Fitting a nanobody to a Se/S carrier protein-like domain

A proline sitting in a strand, where prolines are uncommon, marks the site studied here. Around it lie greasy strand residues, and beside them runs a helix dotted with lysines. The target is the putative Se/S carrier protein-like domain-containing protein from Syntrophomonadaceae, and the chain shown may be one domain of it. The binder is a nanobody, which reaches the target mainly through its three CDR loops. All structures and all effects on binding below are computed, not measured, so whether any design really binds is unknown.

Target sequence: MDKSLFRTNDYCLFTFGSTSHALKAEAHLKRIGANFITIPTLREISASCGLSIKMYCDNREAYYCSIKENNILVDGVYHVTKRGNKLELQKIEGK

Starting nanobody sequence: QVQLVESGGGSVQAGGSLRLSCAASGKIENIILLGWFRQAPGKEREGVAALIPPFGNTYYADSVKGRFTVSLDNAKNTVYLQMNSLKPEDTALYYCAALVYDDDSDSGDYSDWYWGQGTQVTVSA

Co-folded model of the target and the binder:
């Protein structure tokens, strides 16, 4: 089976302002059985924390709301699309 | 699957310097972030500094920015933390940590942390 979240070219990211929030988000998402991985923050994103949560975009609103309800601050939400050598990055502002 | 061994901790007066080392071994090709955390008694573990191997970005906690430098010797698979202008509030147990990607999980892809045993840094006034 070669279906892999890590290898997908179309995904969403949460970024964080601190390592503490990133680690809390990771622990929370693991506890609820979320389908995500932790990755280094993309070079193209200016962020205070080198950790990001990668997920399929269909899950982003549910995961965002769950994290927010647990007092974990997400700094940014991004939609990432990679086509060949080109990386397209769109910041999503969630409420 | 990854082993981390820290060294270089010790006692120093405020204003002094120390260099921590962390040798990584095992399946190190899957390390996607390597860095340092610390924990003082009665406090939460906090991130100190990290880098994305082999040539990626470095990240620092605001409290150490400008004083600490994280670096990597790829040939030795060893990450260093150079700590300058040390303050009493830097006193803590310092842990090396590696974030490792694993694509063999039955649940799909995942990443997880591996931790060293820690090395004590004590800074006296």
């Amino acid at each position: 089976m070669d279906k892999s979240l890590f290898r997908t070219n179309d995904y969403c990211l949460f970024t964080f302002g601190s390592t503490s929030h990133a680690l809390k988000a990771e622990a929370h998402l693991k506890r609820i059985g979320a389908n995500f991985i932790t990755i280094p923050t993309l070079r193209e994103i200016s962020a205070s924390c080198g950790l990001s949560i990668k997920m399929y975009c269909d899950n982003r609103e549910a995961y965002y709301c769950s994290i927010k309800e647990n007092n974990i601050l997400v700094d940014g939400v991004y939609h990432v699309t990679k086509r060949g050598n080109k990386l397209e990055l769109q910041k999503i502002e969630g409420k | 699957q990854v082993q981390l061994v820290e060294s270089g901790g010790g006692s120093v007066q405020a204003g002094g310097s120390l260099r921590l080392s962390c040798a990584a071994s095992g399946k190190i090709e899957n390390i996607i972030l390597l860095g340092w955390f610390r924990q003082a008694p009665g406090k939460e573990r906090e991130g100190v500094a990290a880098l994305i191997p082999p040539f990626g970005n470095t990240y620092y906690a605001d409290s150490v920015k400008g004083r600490f430098t994280v670096s990597l010797d790829n040939a030795k698979n060893t990450v260093y933390l150079q700590m300058n202008s040390l303050k009493p509030e830097d006193t803590a147990l310092y842990y090396c940590a590696a974030l490792v990607y694993d694509d063999d999980s039955d649940s799909g892809d995942y990443s997880d942390w591996y931790w060293g045993q820690g090395t004590q840094v004590t800074v006296s006034a």

Residues are counted straight along each chain, not by an antibody numbering scheme. The strand proline is the target's Pro40. In the starting model, the binder's Ile32 (CDR1) and Ile52 (CDR2) both rest on it, while CDR3 supplies most of the polar contacts. Each mutant below is compared with the parent, meaning the best design so far.

Q: Trp113, in CDR3, lies against the target's Leu23 and Leu51 and hydrogen-bonds to Glu26. If histidine in place of Trp113 were the only difference from the parent, would binding remain the same?

A: No, it is predicted to decrease, and by a lot. The model finds no settled placement for the mutant, so there are no new contacts to read. Histidine is smaller and more polar than tryptophan, which probably leaves the two leucines poorly covered. The parent is unchanged.

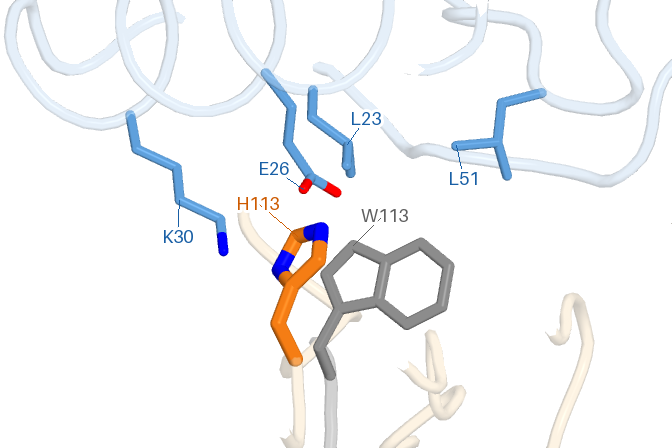
Histidine in place of the binder's Trp113, with the target's Leu23, Glu26, Lys30 and Leu51. These views use one predicted model apiece and draw its polar contacts as dashes; the text counts only contacts that most of the models share.

Q: Three CDR3 swaps come together: alanine in place of Asp109, threonine in place of Ser111 and serine in place of Trp113. Asp109 hydrogen-bonds to the target's Ser4 and the backbone of Leu5, and touches Phe6. Ser111 hydrogen-bonds to the backbone of Thr38, and Trp113 holds the contacts already described. Would the binder bind better or worse after all three?

A: Worse, by a wide margin, in the prediction. The binding pose is again unreliable. Alanine cannot make aspartate's side-chain hydrogen bonds, and serine is far smaller than tryptophan, so either loss may matter. The trio cannot say which swap does the harm, and the parent stays.

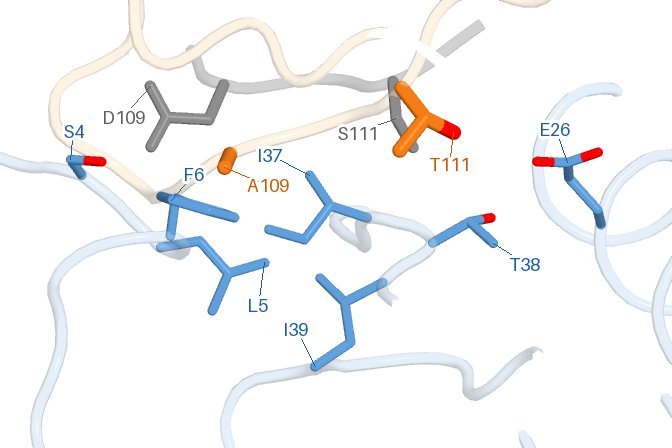
Alanine in place of Asp109 and threonine in place of Ser111, with the target's Ser4, Leu5, Phe6, Glu26, Ile37, Thr38 and Ile39.

Q: Ser111 is now swapped alone, for leucine. In the parent its side chain hydrogen-bonds to the backbone of the target's Thr38. Judge the leucine mutant: does binding to the target drop?

A: Yes, it is expected to drop steeply. No dependable pose emerges. Leucine's side chain is bulkier and cannot hydrogen-bond, so the link to Thr38 is probably lost. The parent keeps Ser111.

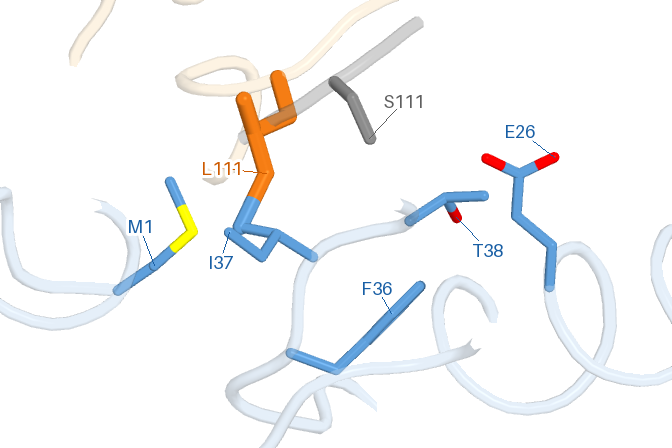
Leucine in place of the binder's Ser111, with the target's Met1, Glu26, Phe36, Ile37 and Thr38.

Q: Another trio: lysine in place of Leu33 (CDR1), lysine in place of Tyr101 and glutamine in place of Asp112 (both CDR3). Leu33 only grazes the target's Leu51. Tyr101 hydrogen-bonds to Ser4 and lies on Phe6, and Asp112 forms a salt bridge with Lys30. True or false: this mutant would outperform the parent in binding the target.

A: False, it would underperform badly, according to the model, which cannot place it with confidence. Glutamine carries no charge to pair with Lys30, and lysine lacks tyrosine's aromatic ring. Either change could contribute, but the three are not separated here. None is kept.

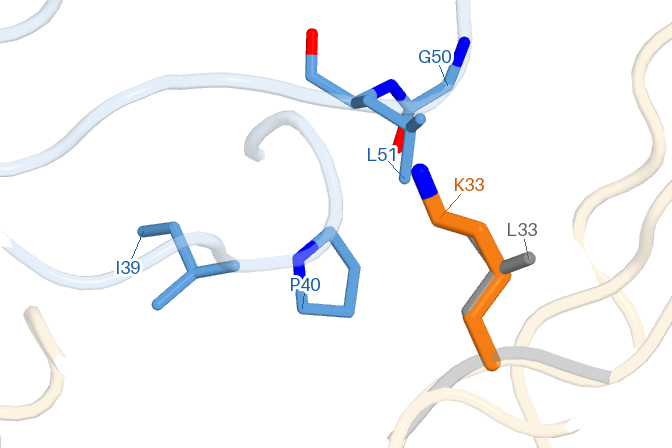
Lysine in place of the binder's Leu33, with the target's Ile39, Pro40, Gly50 and Leu51.

Q: Tyr59, in CDR2, rests on the target's Gly50, a loop residue. Say whether glutamate in place of Tyr59 raises binding.

A: It doesn't; it is predicted to lower it, plainly though not drastically. The binder shifts, and Glu59 now hydrogen-bonds to the side chain and backbone of Thr19. Ile52 trades Pro40 for Gly50, and the salt bridge between the binder's Glu44 and the target's Lys24 disappears. The new hydrogen bonds seem not to repay what the shift costs. Tyr59 stays.

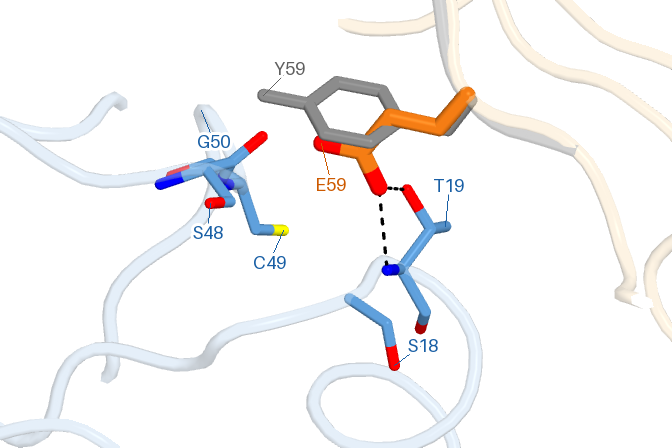
Glutamate in place of the binder's Tyr59, with the target's Ser18, Thr19, Ser48, Cys49 and Gly50.

Q: Tyr101, in CDR3, hydrogen-bonds to the target's Ser4 and lies on Phe6. If phenylalanine in place of Tyr101 were the only difference from the parent, would binding remain the same?

A: No, a large decrease is predicted, with no trustworthy pose. Phenylalanine keeps the ring and loses only the hydroxyl, so the missing hydrogen bond to Ser4 is the likeliest reason. The parent still carries Tyr101.

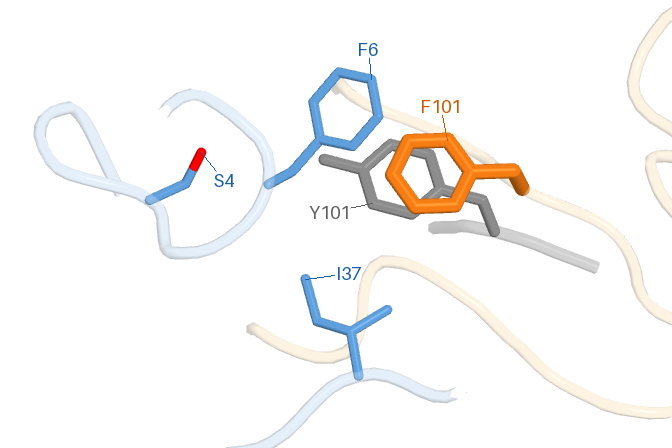
Phenylalanine in place of the binder's Tyr101, with the target's Ser4, Phe6 and Ile37.

Q: Ile52, in CDR2, touches the target's Pro40 and little else. Would the binder bind better or worse after tryptophan in place of Ile52?

A: Better, the model says, by a clear step. Trp52 covers Thr38, Ile39, Pro40 and Leu51, and the binder's neighboring Phe55 now meets Phe6, Ile39 and Pro40. Asp109 gives up its hydrogen bond to Ser4. A large aromatic side chain probably suits this greasy strand surface better than a small aliphatic one. Trp52 is carried forward into a new parent.

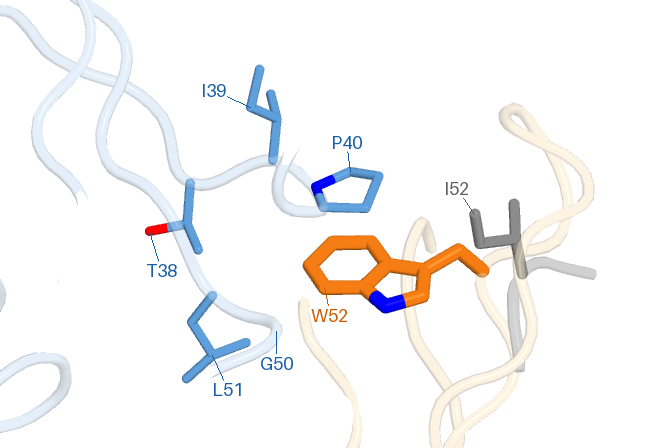
Tryptophan in place of the binder's Ile52, with the target's Thr38, Ile39, Pro40, Gly50 and Leu51.

Q: Three CDR2 swaps: isoleucine in place of Trp52, tyrosine in place of Phe55 and serine in place of Asn57. Trp52 and Phe55 hold the contacts just described, and Asn57 also touches the target's Pro40. Judge this mutant: does binding to the target drop?

A: Yes, a steep drop is predicted. Ile52 reaches only Pro40, Tyr55 finds no lasting contact and Ser57 just grazes Arg43. The binder also shifts, and its Phe37 and Glu44 lose contacts with Thr19 and Ser20. Less greasy surface is covered, which fits the drop, though the swaps share the blame. The parent keeps all three old residues.

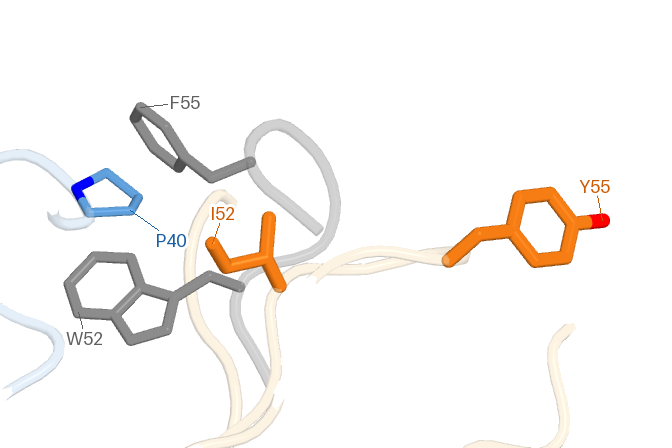
Isoleucine in place of Trp52 and tyrosine in place of Phe55, with the target's Pro40.

Q: Next, tryptophan in place of Phe55 (CDR2) with leucine in place of Tyr110 (CDR3). Phe55 lies on the target's Phe6, Ile39 and Pro40, while Tyr110 only skims Phe36 and Ile37. True or false: this mutant would outperform the parent in binding the target.

A: False, the two are predicted to tie. Trp55 meets the same three residues as Phe55 did. Leu110 picks up Leu5, but the binder's Asp109 loses its contacts there. One aromatic ring seems able to stand in for the other at position 55. With no gain, neither swap is adopted.

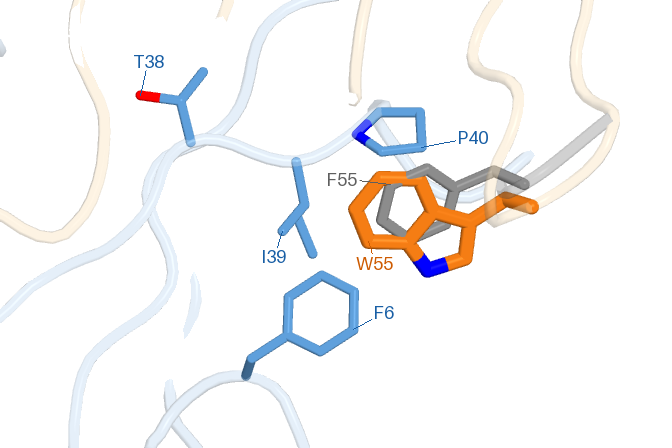
Tryptophan in place of the binder's Phe55, with the target's Phe6, Thr38, Ile39 and Pro40.

Q: Two neighbors in CDR3 change: arginine in place of Tyr110 and threonine in place of Ser111. Tyr110 skims the target's Phe36 and Ile37. Ser111 hydrogen-bonds through its side chain to the backbone of Thr38, and through its own backbone to Lys30. Say whether the pair raises binding.

A: It does, clearly, in the prediction. Thr111 keeps both hydrogen bonds and adds contact with Ile37, while Arg110 skims the same residues as before. Threonine's extra methyl group may help, but the pair was not split, so arginine's share is unknown. The new parent carries Arg110 and Thr111 as well as Trp52.

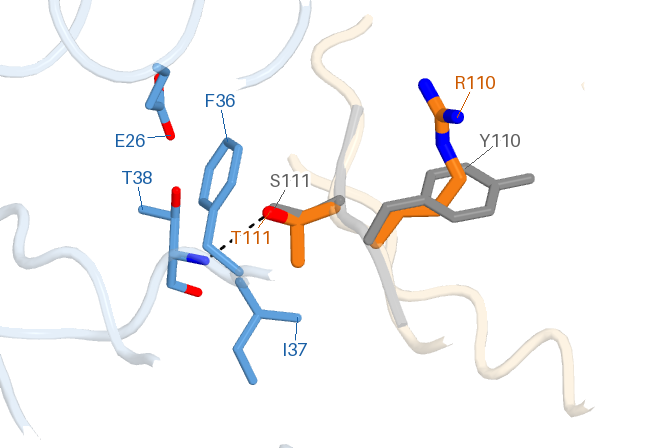
Threonine in place of Ser111 and arginine in place of Tyr110, with the target's Glu26, Phe36, Ile37 and Thr38.

Q: Phenylalanine replaces Trp52 and Asn57 (both CDR2), and isoleucine replaces Asp109 (CDR3). Trp52 covers the target's Ile39, Pro40 and Leu51, and Asn57 touches Pro40. Asp109 hydrogen-bonds to the backbone of Leu5 and Phe6. If these swaps were the only difference from the parent, would binding remain the same?

A: No, it is predicted to decrease greatly. Phe52 loses Ile39, and Phe57 still touches Pro40. Ile109 moves onto Met1, Asp2, Lys3 and Phe6, and Thr111 loses its hydrogen bond to Thr38. Isoleucine's side chain cannot replace aspartate's hydrogen bonds, a likely part of the loss, but the trio leaves the shares open. The parent stands.

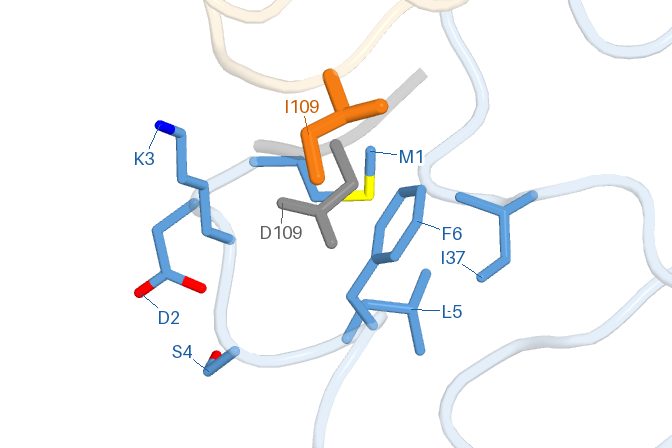
Isoleucine in place of the binder's Asp109, with the target's Met1, Asp2, Lys3, Ser4, Leu5, Phe6 and Ile37.

Q: In CDR3, serine replaces Thr111 and glutamate replaces Asp112. Thr111 touches the target's Ile37 and hydrogen-bonds to Lys30 and the backbone of Thr38; Asp112 forms a salt bridge with Lys30. Would the binder bind better or worse after this pair?

A: Much worse, by the model's estimate. Ser111 keeps only the backbone hydrogen bond to Lys30, and Glu112 merely grazes that lysine. Glutamate has the right charge but a longer side chain, so the fit around Lys30 may be exacting. The two effects cannot be separated, and both old residues remain.

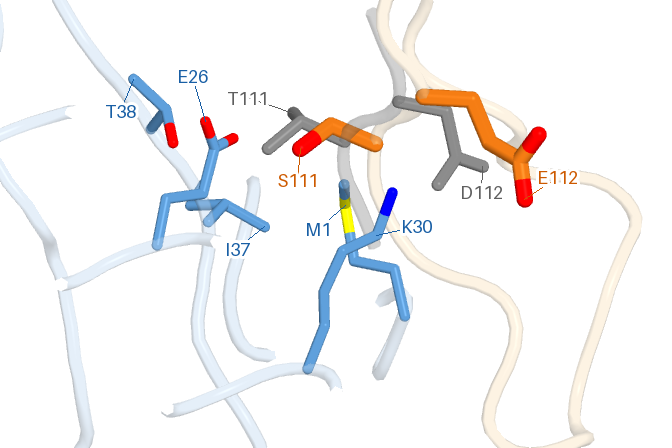
Serine in place of Thr111 and glutamate in place of Asp112, with the target's Met1, Glu26, Lys30, Ile37 and Thr38.

Q: Now phenylalanine in place of Ile32 (CDR1), leucine in place of Gly56 and serine in place of Asn57 (both CDR2). Ile32 grazes the target's Phe6 and Thr38, Gly56 grazes Arg43 and Asn57 touches Pro40. Judge this mutant: does binding to the target drop?

A: No, it is predicted to climb by a clear step. Phe32 now lies firmly on Phe6, Leu56 has no lasting contact and Ser57 only grazes Arg43. Aromatic meeting aromatic at Phe6 is the likeliest source of the gain, though no mutant isolates it. Phe32, Leu56 and Ser57 all join the parent.

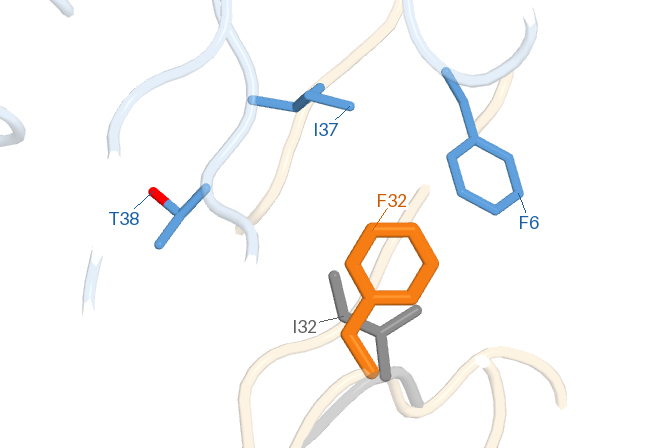
Phenylalanine in place of the binder's Ile32, with the target's Phe6, Ile37 and Thr38.

Q: Asp112, in CDR3, forms a salt bridge with the target's Lys30. True or false: the mutant with lysine in place of Asp112, and nothing else changed, would outperform the parent in binding the target.

A: False, it would underperform by a large margin, the model predicts. Lys112 only grazes Lys30, and the binder's Glu44 also loses its salt bridge with Lys24. Two positive charges repel, which very likely explains much of the fall. Asp112 is kept.

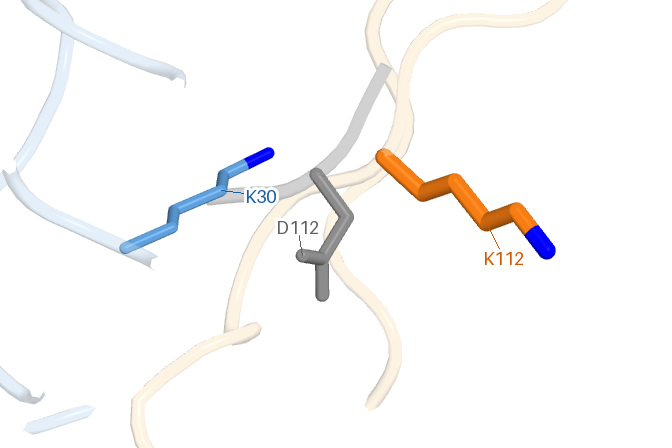
Lysine in place of the binder's Asp112, with the target's Lys30.

Q: Leu99, near the start of CDR3, lies on the target's Thr38. Say whether proline in place of Leu99 raises binding.

A: It doesn't; it is expected to lower it severely, with no reliable pose. Proline is smaller and stiffens the backbone, which may disturb the loop as well as the contact with Thr38. The parent is unchanged.

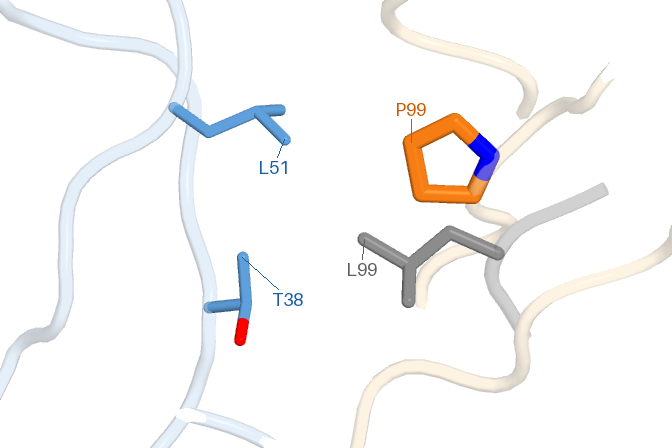
Proline in place of the binder's Leu99, with the target's Thr38 and Leu51.

Q: Asparagine replaces Ser57 and glycine replaces Tyr59 (both CDR2), and isoleucine replaces Asp103 (CDR3). Ser57 grazes the target's Arg43, Tyr59 rests on Gly50 and Asp103 has no lasting contact. If these swaps were the only difference from the parent, would binding remain the same?

A: No, a large decrease is predicted, and the pose cannot be trusted. Glycine has no side chain to cover Gly50, so losing Tyr59 is a plausible cause, but the trio does not prove it. None of the swaps is kept.

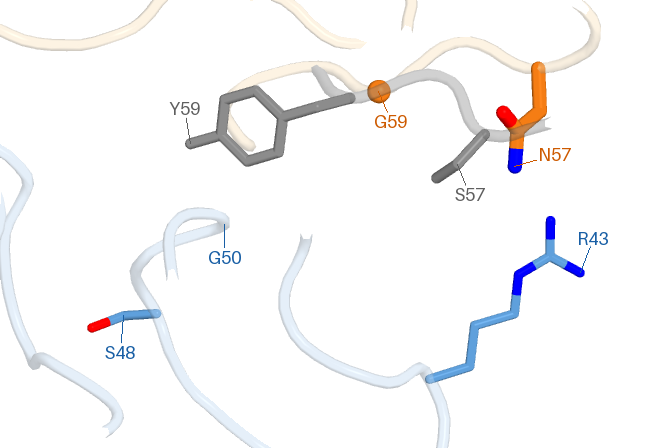
Glycine in place of Tyr59 and asparagine in place of Ser57, with the target's Arg43, Ser48 and Gly50.

Q: Finally, tyrosine in place of Phe32 (CDR1), with histidine in place of Arg110 and serine in place of Thr111 (both CDR3). Phe32 lies on the target's Phe6, Arg110 skims Phe36 and Ile37, and Thr111 touches Ile37 while hydrogen-bonding to Lys30 and Thr38. Would the binder bind better or worse after these three?

A: Worse, and by a lot, in the prediction. Tyr32 actually gains contacts with Ile37 and Thr38, and Ser111 keeps both hydrogen bonds but loses Ile37. Elsewhere, Glu44 loses its salt bridge with Lys24. These mixed changes do not fully explain so large a fall. The parent stands.

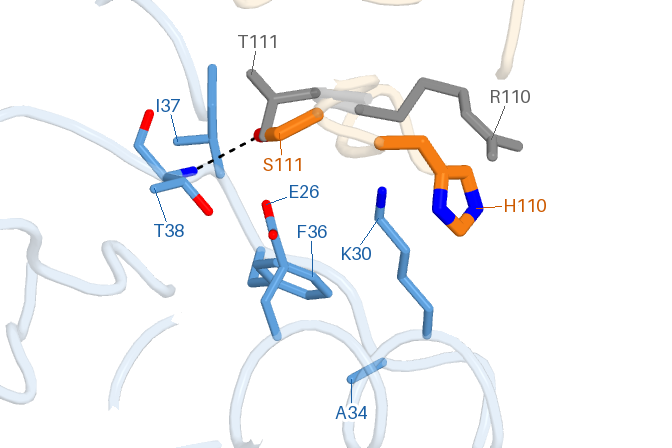
Serine in place of Thr111 and histidine in place of Arg110, with the target's Glu26, Lys30, Ala34, Phe36, Ile37 and Thr38.

The best design is therefore the parent that gained Phe32, Leu56 and Ser57, on top of Trp52, Arg110 and Thr111. It is predicted to bind far better than the starting nanobody.

Final nanobody sequence: QVQLVESGGGSVQAGGSLRLSCAASGKIENIFLLGWFRQAPGKEREGVAALWPPFLSTYYADSVKGRFTVSLDNAKNTVYLQMNSLKPEDTALYYCAALVYDDDSDSGDRTDWYWGQGTQVTVSA

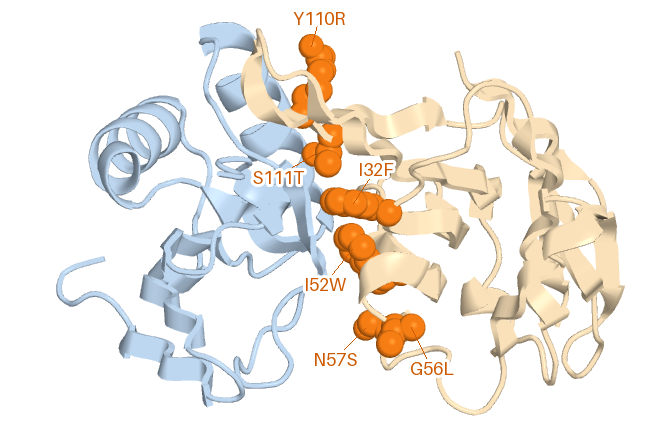
The whole final complex, target in pale blue and binder in pale orange, with side chains that differ from the start as orange spheres.

What does this target want from a binder? The predictions favor broad aromatic cover over Phe6, Ile39, Pro40 and Leu51. Tryptophan at binder position 52 has the clearest support, since it helped alone. Position 55 appears to accept phenylalanine or tryptophan, and phenylalanine at 32 looks promising, though it was only tried in company. Tyr59 is best left in place over Gly50.

In CDR3, the predictions favor keeping Trp113 against Leu23 and Leu51, Leu99 on Thr38, and Tyr101 with its hydroxyl intact. Position 111 wants a small side chain that can hydrogen-bond to Thr38; threonine appears in the best design, but its own share is unproven. Asp112 should stay aspartate to pair with Lys30: lysine there failed alone, while glutamine and glutamate failed only alongside other swaps. Asp109 also looks worth keeping for its hydrogen bonds to the target's backbone, with the same caution.

The things to avoid are positive charge facing Lys30, greasy bulk at 111, and proline at 99. The value of Leu56, Ser57 and Arg110 remains open, because none was tested alone and none makes more than a glancing contact.